An antibody Fv against profilin

The starting design is an antibody Fv that sits against the helices near the two ends of an insect (Neoptera) profilin, and against nearby loops.

Target: MSSWQDYVDKHLLASRCVTKAAIAGHDGNVWAKSDGFDVSKEELSKIALGFENQDTLTSSGITLASVRYIYLSGTDKVIRAKQGKVGAHCVKTQQTIVVSLYEDPVQPQQAALVVEKLGDHLVAHGY

Starting design: VH: QITLKESGPTLVKPTQTLTLTCTFSGFSLSNVNVAVSWIRQPPGKALEWLASISGSDSKTYNPSLKSRLTVTKDTSKNQVVLTMTNMDPVDTATYYCARIMAFAFGYWGQGTLVTVSS VL: DIQMTQSPSSLSTSVGDRVTITCRASQDSHSFFAWYQQKPGKAPKLLIYDNTKLQSGVASRFSGSGSGTDFTFTISSLQPEDVATYFCQQIGVFIITFGQGTKLEIK

Computed backbone of the complex, before any changes:
């Protein structure tokens, strides 16, 4: 396991607000992920590009581990999407993207606080 | 070139509040990719991280001291300010400010010794 | 809560010798590690960051390695100017922790 795995396990998953998570470079290469979260390089690359091209997300949504999520909103740093009872909250930092899934009854803002705290931390440290 | 310098009182009485200012140059906290931290070192002892503040105003604190610490910044003055309440003689230490990058402290101030005594 | 145990607490050896200092994380060893040199009356100087990366301007005789819970700092051939106290540092999830230090002296 890499040093990045602790952010997934001890912050994201340990919050009990996030059920699946991955941290990847902007090229889609996975640096760390939760067990069984089978995201691909292609899926993560498209999400990384989507932060700069939100219009494409409106029509196509995002795909994570072969599941498509309907785009709800975002900025150049945040993507929010949902499929049924499962939501996705993704953030982009200087060198990474952090993708996460949360499930009802977790509220979107609870997941956002947890994921964005990590994003802000990575940005502050040059990641 | 990047520099940091600590300023504030060198003598504080028990129960008083310590306020220290870090003034820096060669970088700005308008840049969200940078952070400044406070670290202290009691004479002859280990370094202890106190608090960090980023250009995005994200703040983290040492959990054992969180109730006593506040960190703020003034981006226009290139300053970070640490406030530590209820000082005690065990808080006697050299206080440093330092710049974080890549999860390490590459640039440090010279430090300022704060003595807490009656 | 992550504790750092640094060993040895002091070390006395000869110029030209290989020096090894170890830090052990109490658990969850996948943290980012750094190593610092500190001379009396001065602020620490960063030598190694991100476990193995040499800071700009630092001599190549200094190196870092390790995985799991055990992280090692090495001076390949001790020089007189290397007399100092050495500290490890890790950052876990949001919390920064330093080792207690190793005083390095020359016989």

Every structure and outcome here is computed rather than measured. Binder residues carry H: (heavy) or L: (light), target residues have no prefix, and numbering runs sequentially along each chain.

The heavy chain lies mainly along the target's C-terminal end, from Asp120 to Tyr127, and also reaches Gln94 and Tyr7. On the light chain, CDR-L1 covers Met1 to Trp4, while CDR-L3 spans both terminal helices. This is the first working design, and each variant is made from, and compared with, the current one.

1. Suppose L:Phe32→Trp is introduced into CDR-L1. What happens to binding? Result: It probably weakens. The phenylalanine rests against Ser3 and Trp4, while the variant cannot be placed reliably. The larger indole may not fit there.

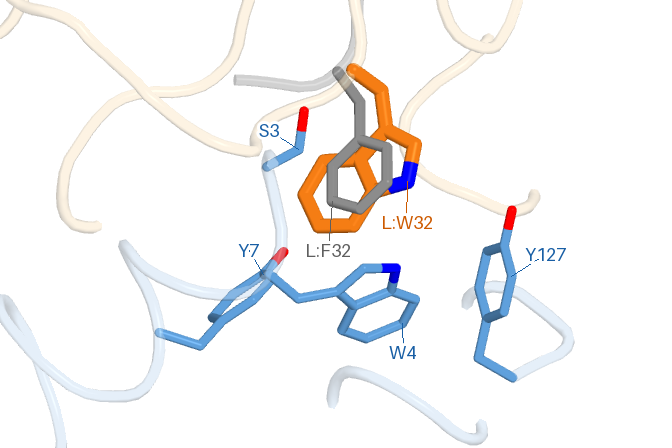
L:Phe32→Trp overlaid on the earlier pose, with the old side chain gray, the new one orange, and target residues Ser3, Trp4, Tyr7 and Tyr127 blue. Dashes in these pictures mark polar contacts in a single prediction; some don't hold up in repeat predictions, and the text doesn't count them.

2. Is H:Phe103→Val, in CDR-H3, likely to hurt the interaction? Result: Yes, it is predicted to hurt. The ring touches Tyr7, His125 and Tyr127, bridging both ends of the target. No dependable pose emerges with valine, which is probably too short to span these aromatic residues.

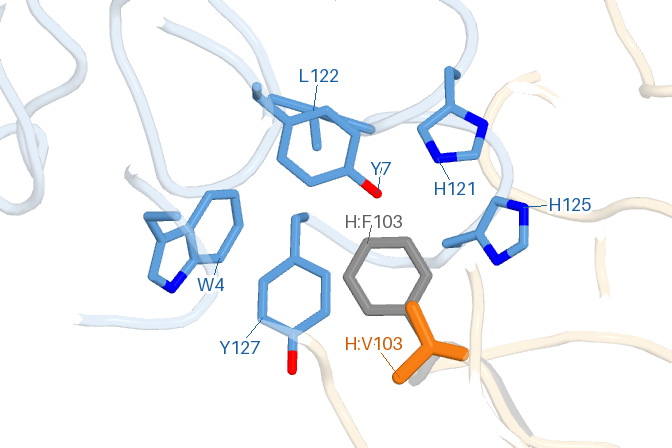
H:Phe103→Val on the earlier pose, among Tyr7, His125 and Tyr127.

3. Does L:Phe94→Arg, in CDR-L3, weaken binding? Result: Yes, it is expected to. The phenylalanine lies against His11, Lys117, Leu118 and His121. The arginine's placement is uncertain, but it plausibly gives up ring packing while bringing positive charge near Lys117.

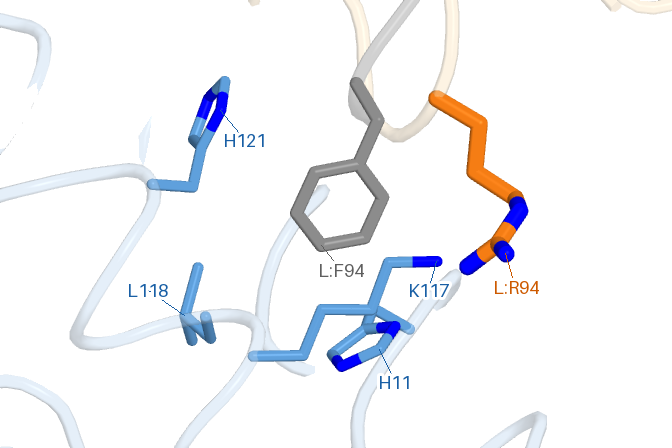
L:Phe94→Arg on the earlier pose, beside His11, Lys117, Leu118 and His121.

4. Is binding enhanced by H:Phe103→Gln? Result: No, predicted binding is diminished. The variant has no clear pose. Glutamine reaches farther than valine, so the contacts with Tyr7, His125 and Tyr127 seem to call for a broad nonpolar face as well as length.

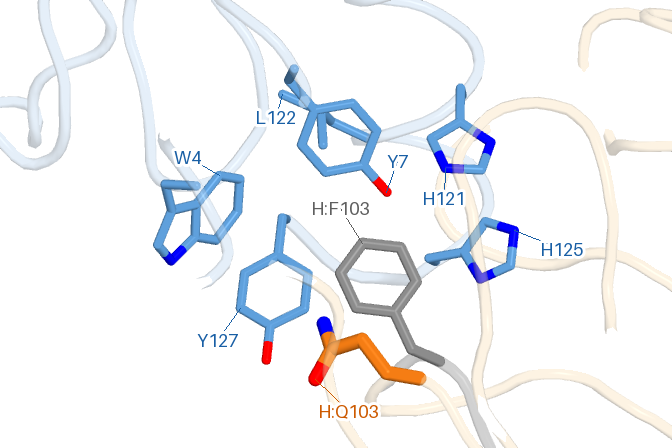
H:Phe103→Gln on the earlier pose, near Tyr7, His125 and Tyr127.

5. Does H:Asn33→Leu, in CDR-H1, undermine what the working design does well? Result: Yes, it undermines modelled binding. The asparagine sits against Gln94, and the leucine variant cannot be positioned with confidence. A small polar amide may suit this polar neighbour better than a branched hydrocarbon.

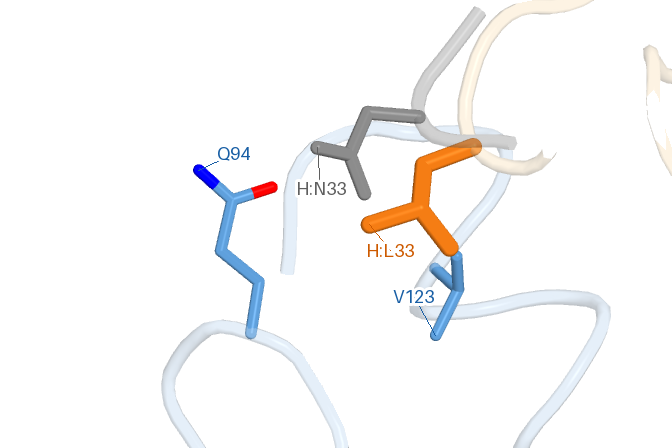
H:Asn33→Leu on the earlier pose, with Gln94 and Val123.

6. Suppose H:Ala35→Phe is introduced into CDR-H1. How does binding respond? Result: It is predicted to weaken. The alanine meets Ala124 on the C-terminal helix, and the variant's pose is unresolved. Contact between two such small residues probably leaves little room for a ring.

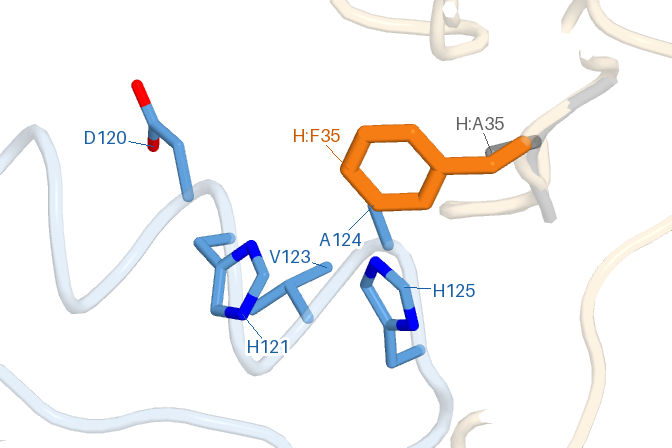
H:Ala35→Phe on the earlier pose, facing Asp120, Ala124 and His125.

7. Is L:Phe94→Asp likely to hurt the interaction? Result: Yes, the computed interaction suffers. Aspartate could in principle pair with Lys117, but no trustworthy arrangement replaces the ring's contacts. Since both charges fare worse, the patch from His11 to His121 appears to prefer nonpolar packing.

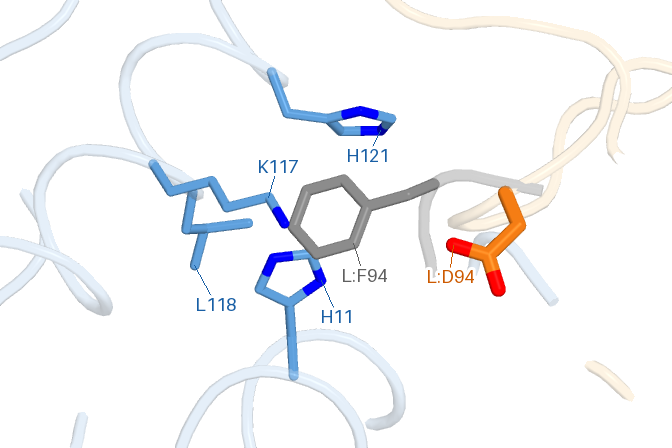
L:Phe94→Asp with His11, Lys117, Leu118 and His121.

8. Does H:Ala102→His, in CDR-H3, weaken binding? Result: No, it strengthens predicted binding and is carried forward. The main-chain hydrogen bond with His125 survives, and histidine adds contact with Gly126 and Tyr127. Covering the target's tail apparently outweighs the loss of a backbone-to-backbone hydrogen bond between L:His30 and Ser3.

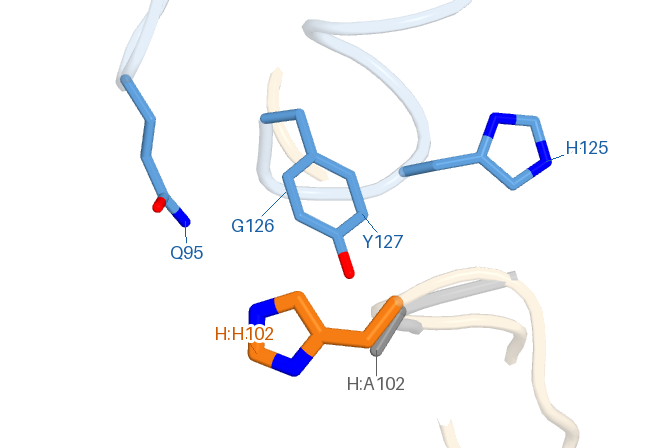
H:Ala102→His beside Gln95, His125, Gly126 and Tyr127.

9. Is binding enhanced by L:His30→Asp, in CDR-L1? Result: No, it is predicted to fall sharply. In the working design, this histidine now touches Ser2 and Asp6 and makes a backbone hydrogen bond to Asp6. The variant has no reliable pose, and repulsion between the two carboxylates is a plausible cause.

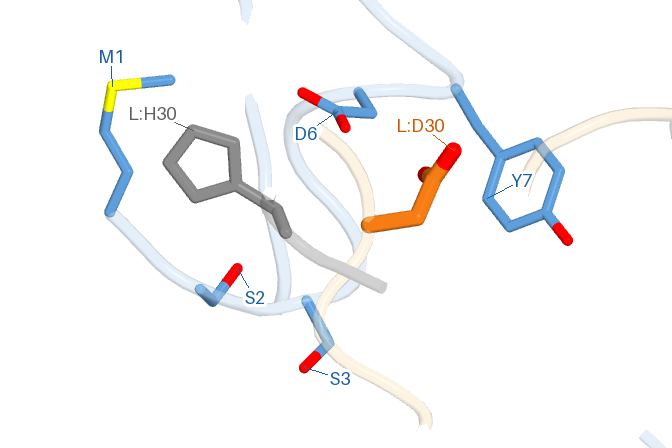
L:His30→Asp on the earlier pose, near Ser2, Ser3 and Asp6.

10. Does L:Ser31→Ile, in CDR-L1, undermine the working design? Result: Yes, modelled binding declines. The backbone hydrogen bond to Ser3 persists, but isoleucine adds no contact, and H:His102 loses its contact with Tyr127. The local contacts do not explain that distant change.

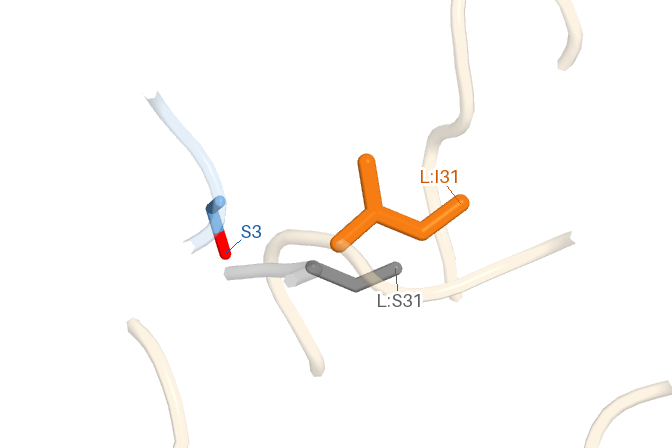
L:Ser31→Ile next to Ser3.

11. Suppose H:Phe103→Gln is introduced with H:His102 now present. What happens to binding? Result: It is expected to weaken greatly. The ring here touches His121 as well as Tyr7, His125 and Tyr127, and glutamine again leaves the pose in doubt. The neighbouring H:His102 evidently cannot stand in for it.

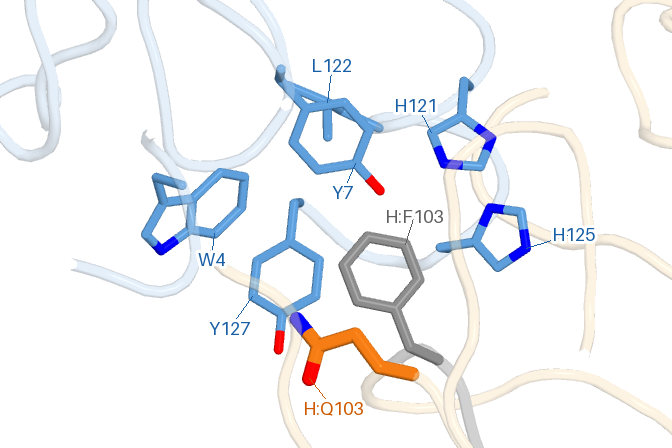
H:Phe103→Gln on the earlier pose, amid Tyr7, His121, His125 and Tyr127.

12. Is H:Ile100→Thr, in CDR-H3, likely to hurt the interaction? Result: Yes, the predicted loss is large. Isoleucine leans on His125, whereas the threonine variant cannot be placed with any certainty. The smaller, more polar side chain may cover His125 poorly or support the loop less well.

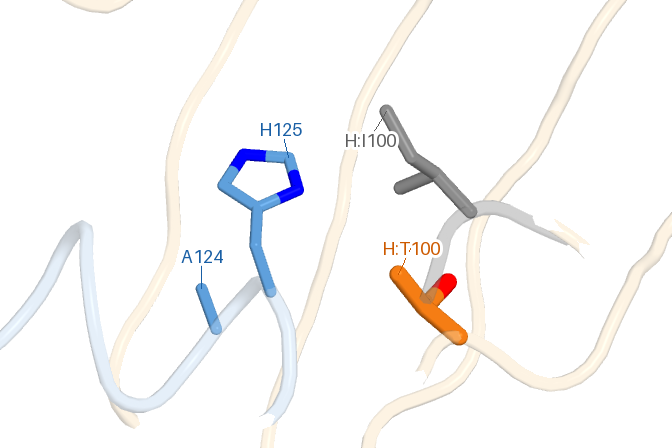
H:Ile100→Thr beside Ala124 and His125.

13. Does L:Phe32→Leu weaken binding? Result: Yes, according to the prediction. Phenylalanine now rests on Ser3, Trp4 and Tyr7, while leucine only grazes Trp4 and Tyr127. Together with the tryptophan variant, this suggests a preference for a flat ring of phenylalanine's size.

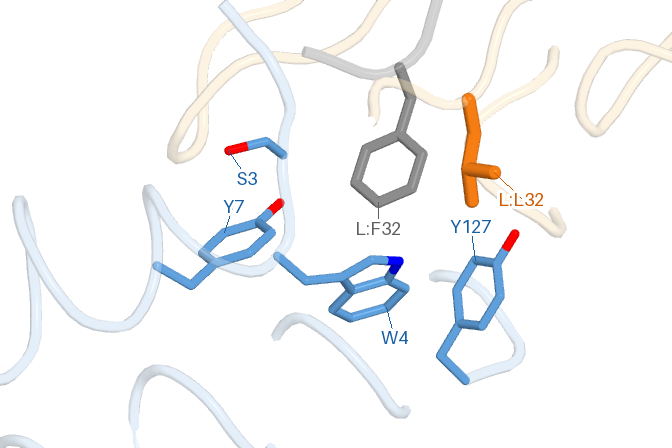
L:Phe32→Leu with Ser3, Trp4, Tyr7 and Tyr127.

14. Is binding enhanced by H:Met101→Arg, in CDR-H3? Result: Yes, computed binding is enhanced, and the mutation is kept. Methionine only brushes His125 and Gly126, and arginine touches these and Gln94 just as lightly. In CDR-H2, H:Ser54 regains the contact with Ala124 that it has in the starting design. A charged side chain may suit this peripheral site, but such faint contacts do not establish the reason.

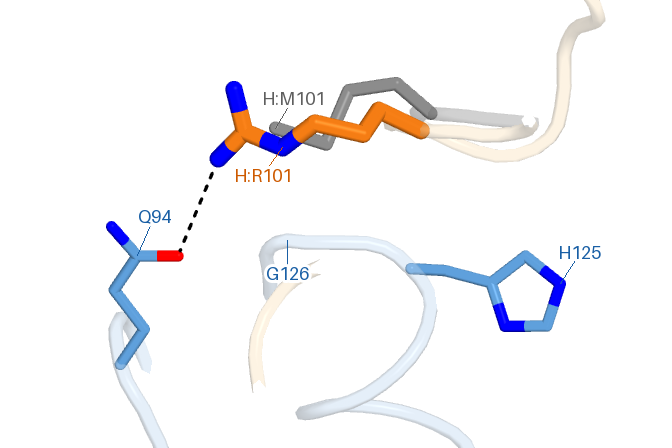
H:Met101→Arg near Gln94, His125 and Gly126.

15. Does L:Asn51→Tyr, in CDR-L2, undermine the working design? Result: Yes, it lowers expected binding. Asparagine scarcely reaches Ser3, whereas tyrosine forms a hydrogen bond to it. The contacts leave the decline unexplained, and an added hydrogen bond is no guarantee of improvement.

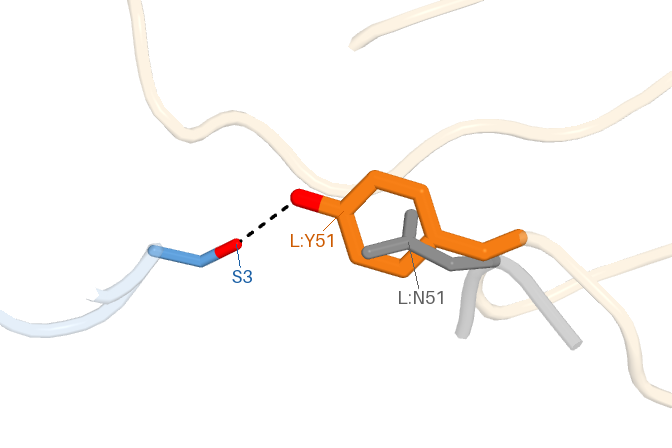
L:Asn51→Tyr beside Ser3.

16. Suppose L:Gly92→Tyr is introduced into CDR-L3. What happens to binding? Result: It is predicted to improve, and the mutation is kept. Glycine makes only glancing contact with Tyr7, while tyrosine settles against Asp6. The adjacent L:Val93 gains backbone hydrogen bonds to Tyr7 and His121 and loses contact with His11. The benefit may come from both the added surface and a shift in the loop.

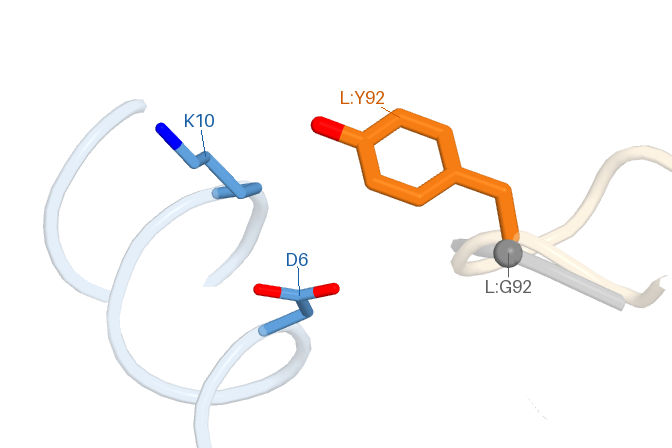
L:Gly92→Tyr with Asp6 and Lys10.

The best design overall carries H:Met101→Arg/H:Ala102→His/L:Gly92→Tyr. It is predicted to bind far better than the starting design, and its interface is modelled with confidence.

Final design: VH: QITLKESGPTLVKPTQTLTLTCTFSGFSLSNVNVAVSWIRQPPGKALEWLASISGSDSKTYNPSLKSRLTVTKDTSKNQVVLTMTNMDPVDTATYYCARIRHFAFGYWGQGTLVTVSS VL: DIQMTQSPSSLSTSVGDRVTITCRASQDSHSFFAWYQQKPGKAPKLLIYDNTKLQSGVASRFSGSGSGTDFTFTISSLQPEDVATYFCQQIYVFIITFGQGTKLEIK

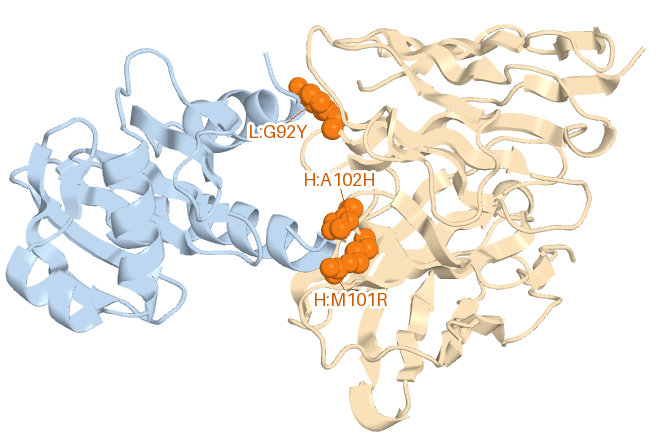
The final complex, with the target pale blue, the binder pale orange and the side chains that differ from the start as orange spheres.

For this target, the predictions favor a nonpolar, largely aromatic core laid across the two terminal helices. H:Phe103 bridges Trp4 and Tyr7 to His121, His125 and Tyr127, with the aliphatic H:Ile100 also on His125. L:Phe32 supplies a medium-sized ring for Ser3 and Trp4, and L:Phe94 an uncharged ring for His11, Lys117 and His121.

Around that core, they favor histidine at H:102, which in the final design also hydrogen-bonds to the Gly126 backbone, tyrosine at L:92 against Asp6, and, for less clear reasons, arginine at H:101. Backbone hydrogen bonds involving L:His30, L:Ser31, L:Val93 and H:His102 accompany this packing.

The predictions count against smaller or more polar side chains at H:100 and H:103, charge at L:94, a larger ring or no ring at L:32, and an acid at L:30 near Asp6. They also count against bulkier or more hydrophobic replacements at H:33, H:35, L:31 and L:51, although each of these rests on a single variant.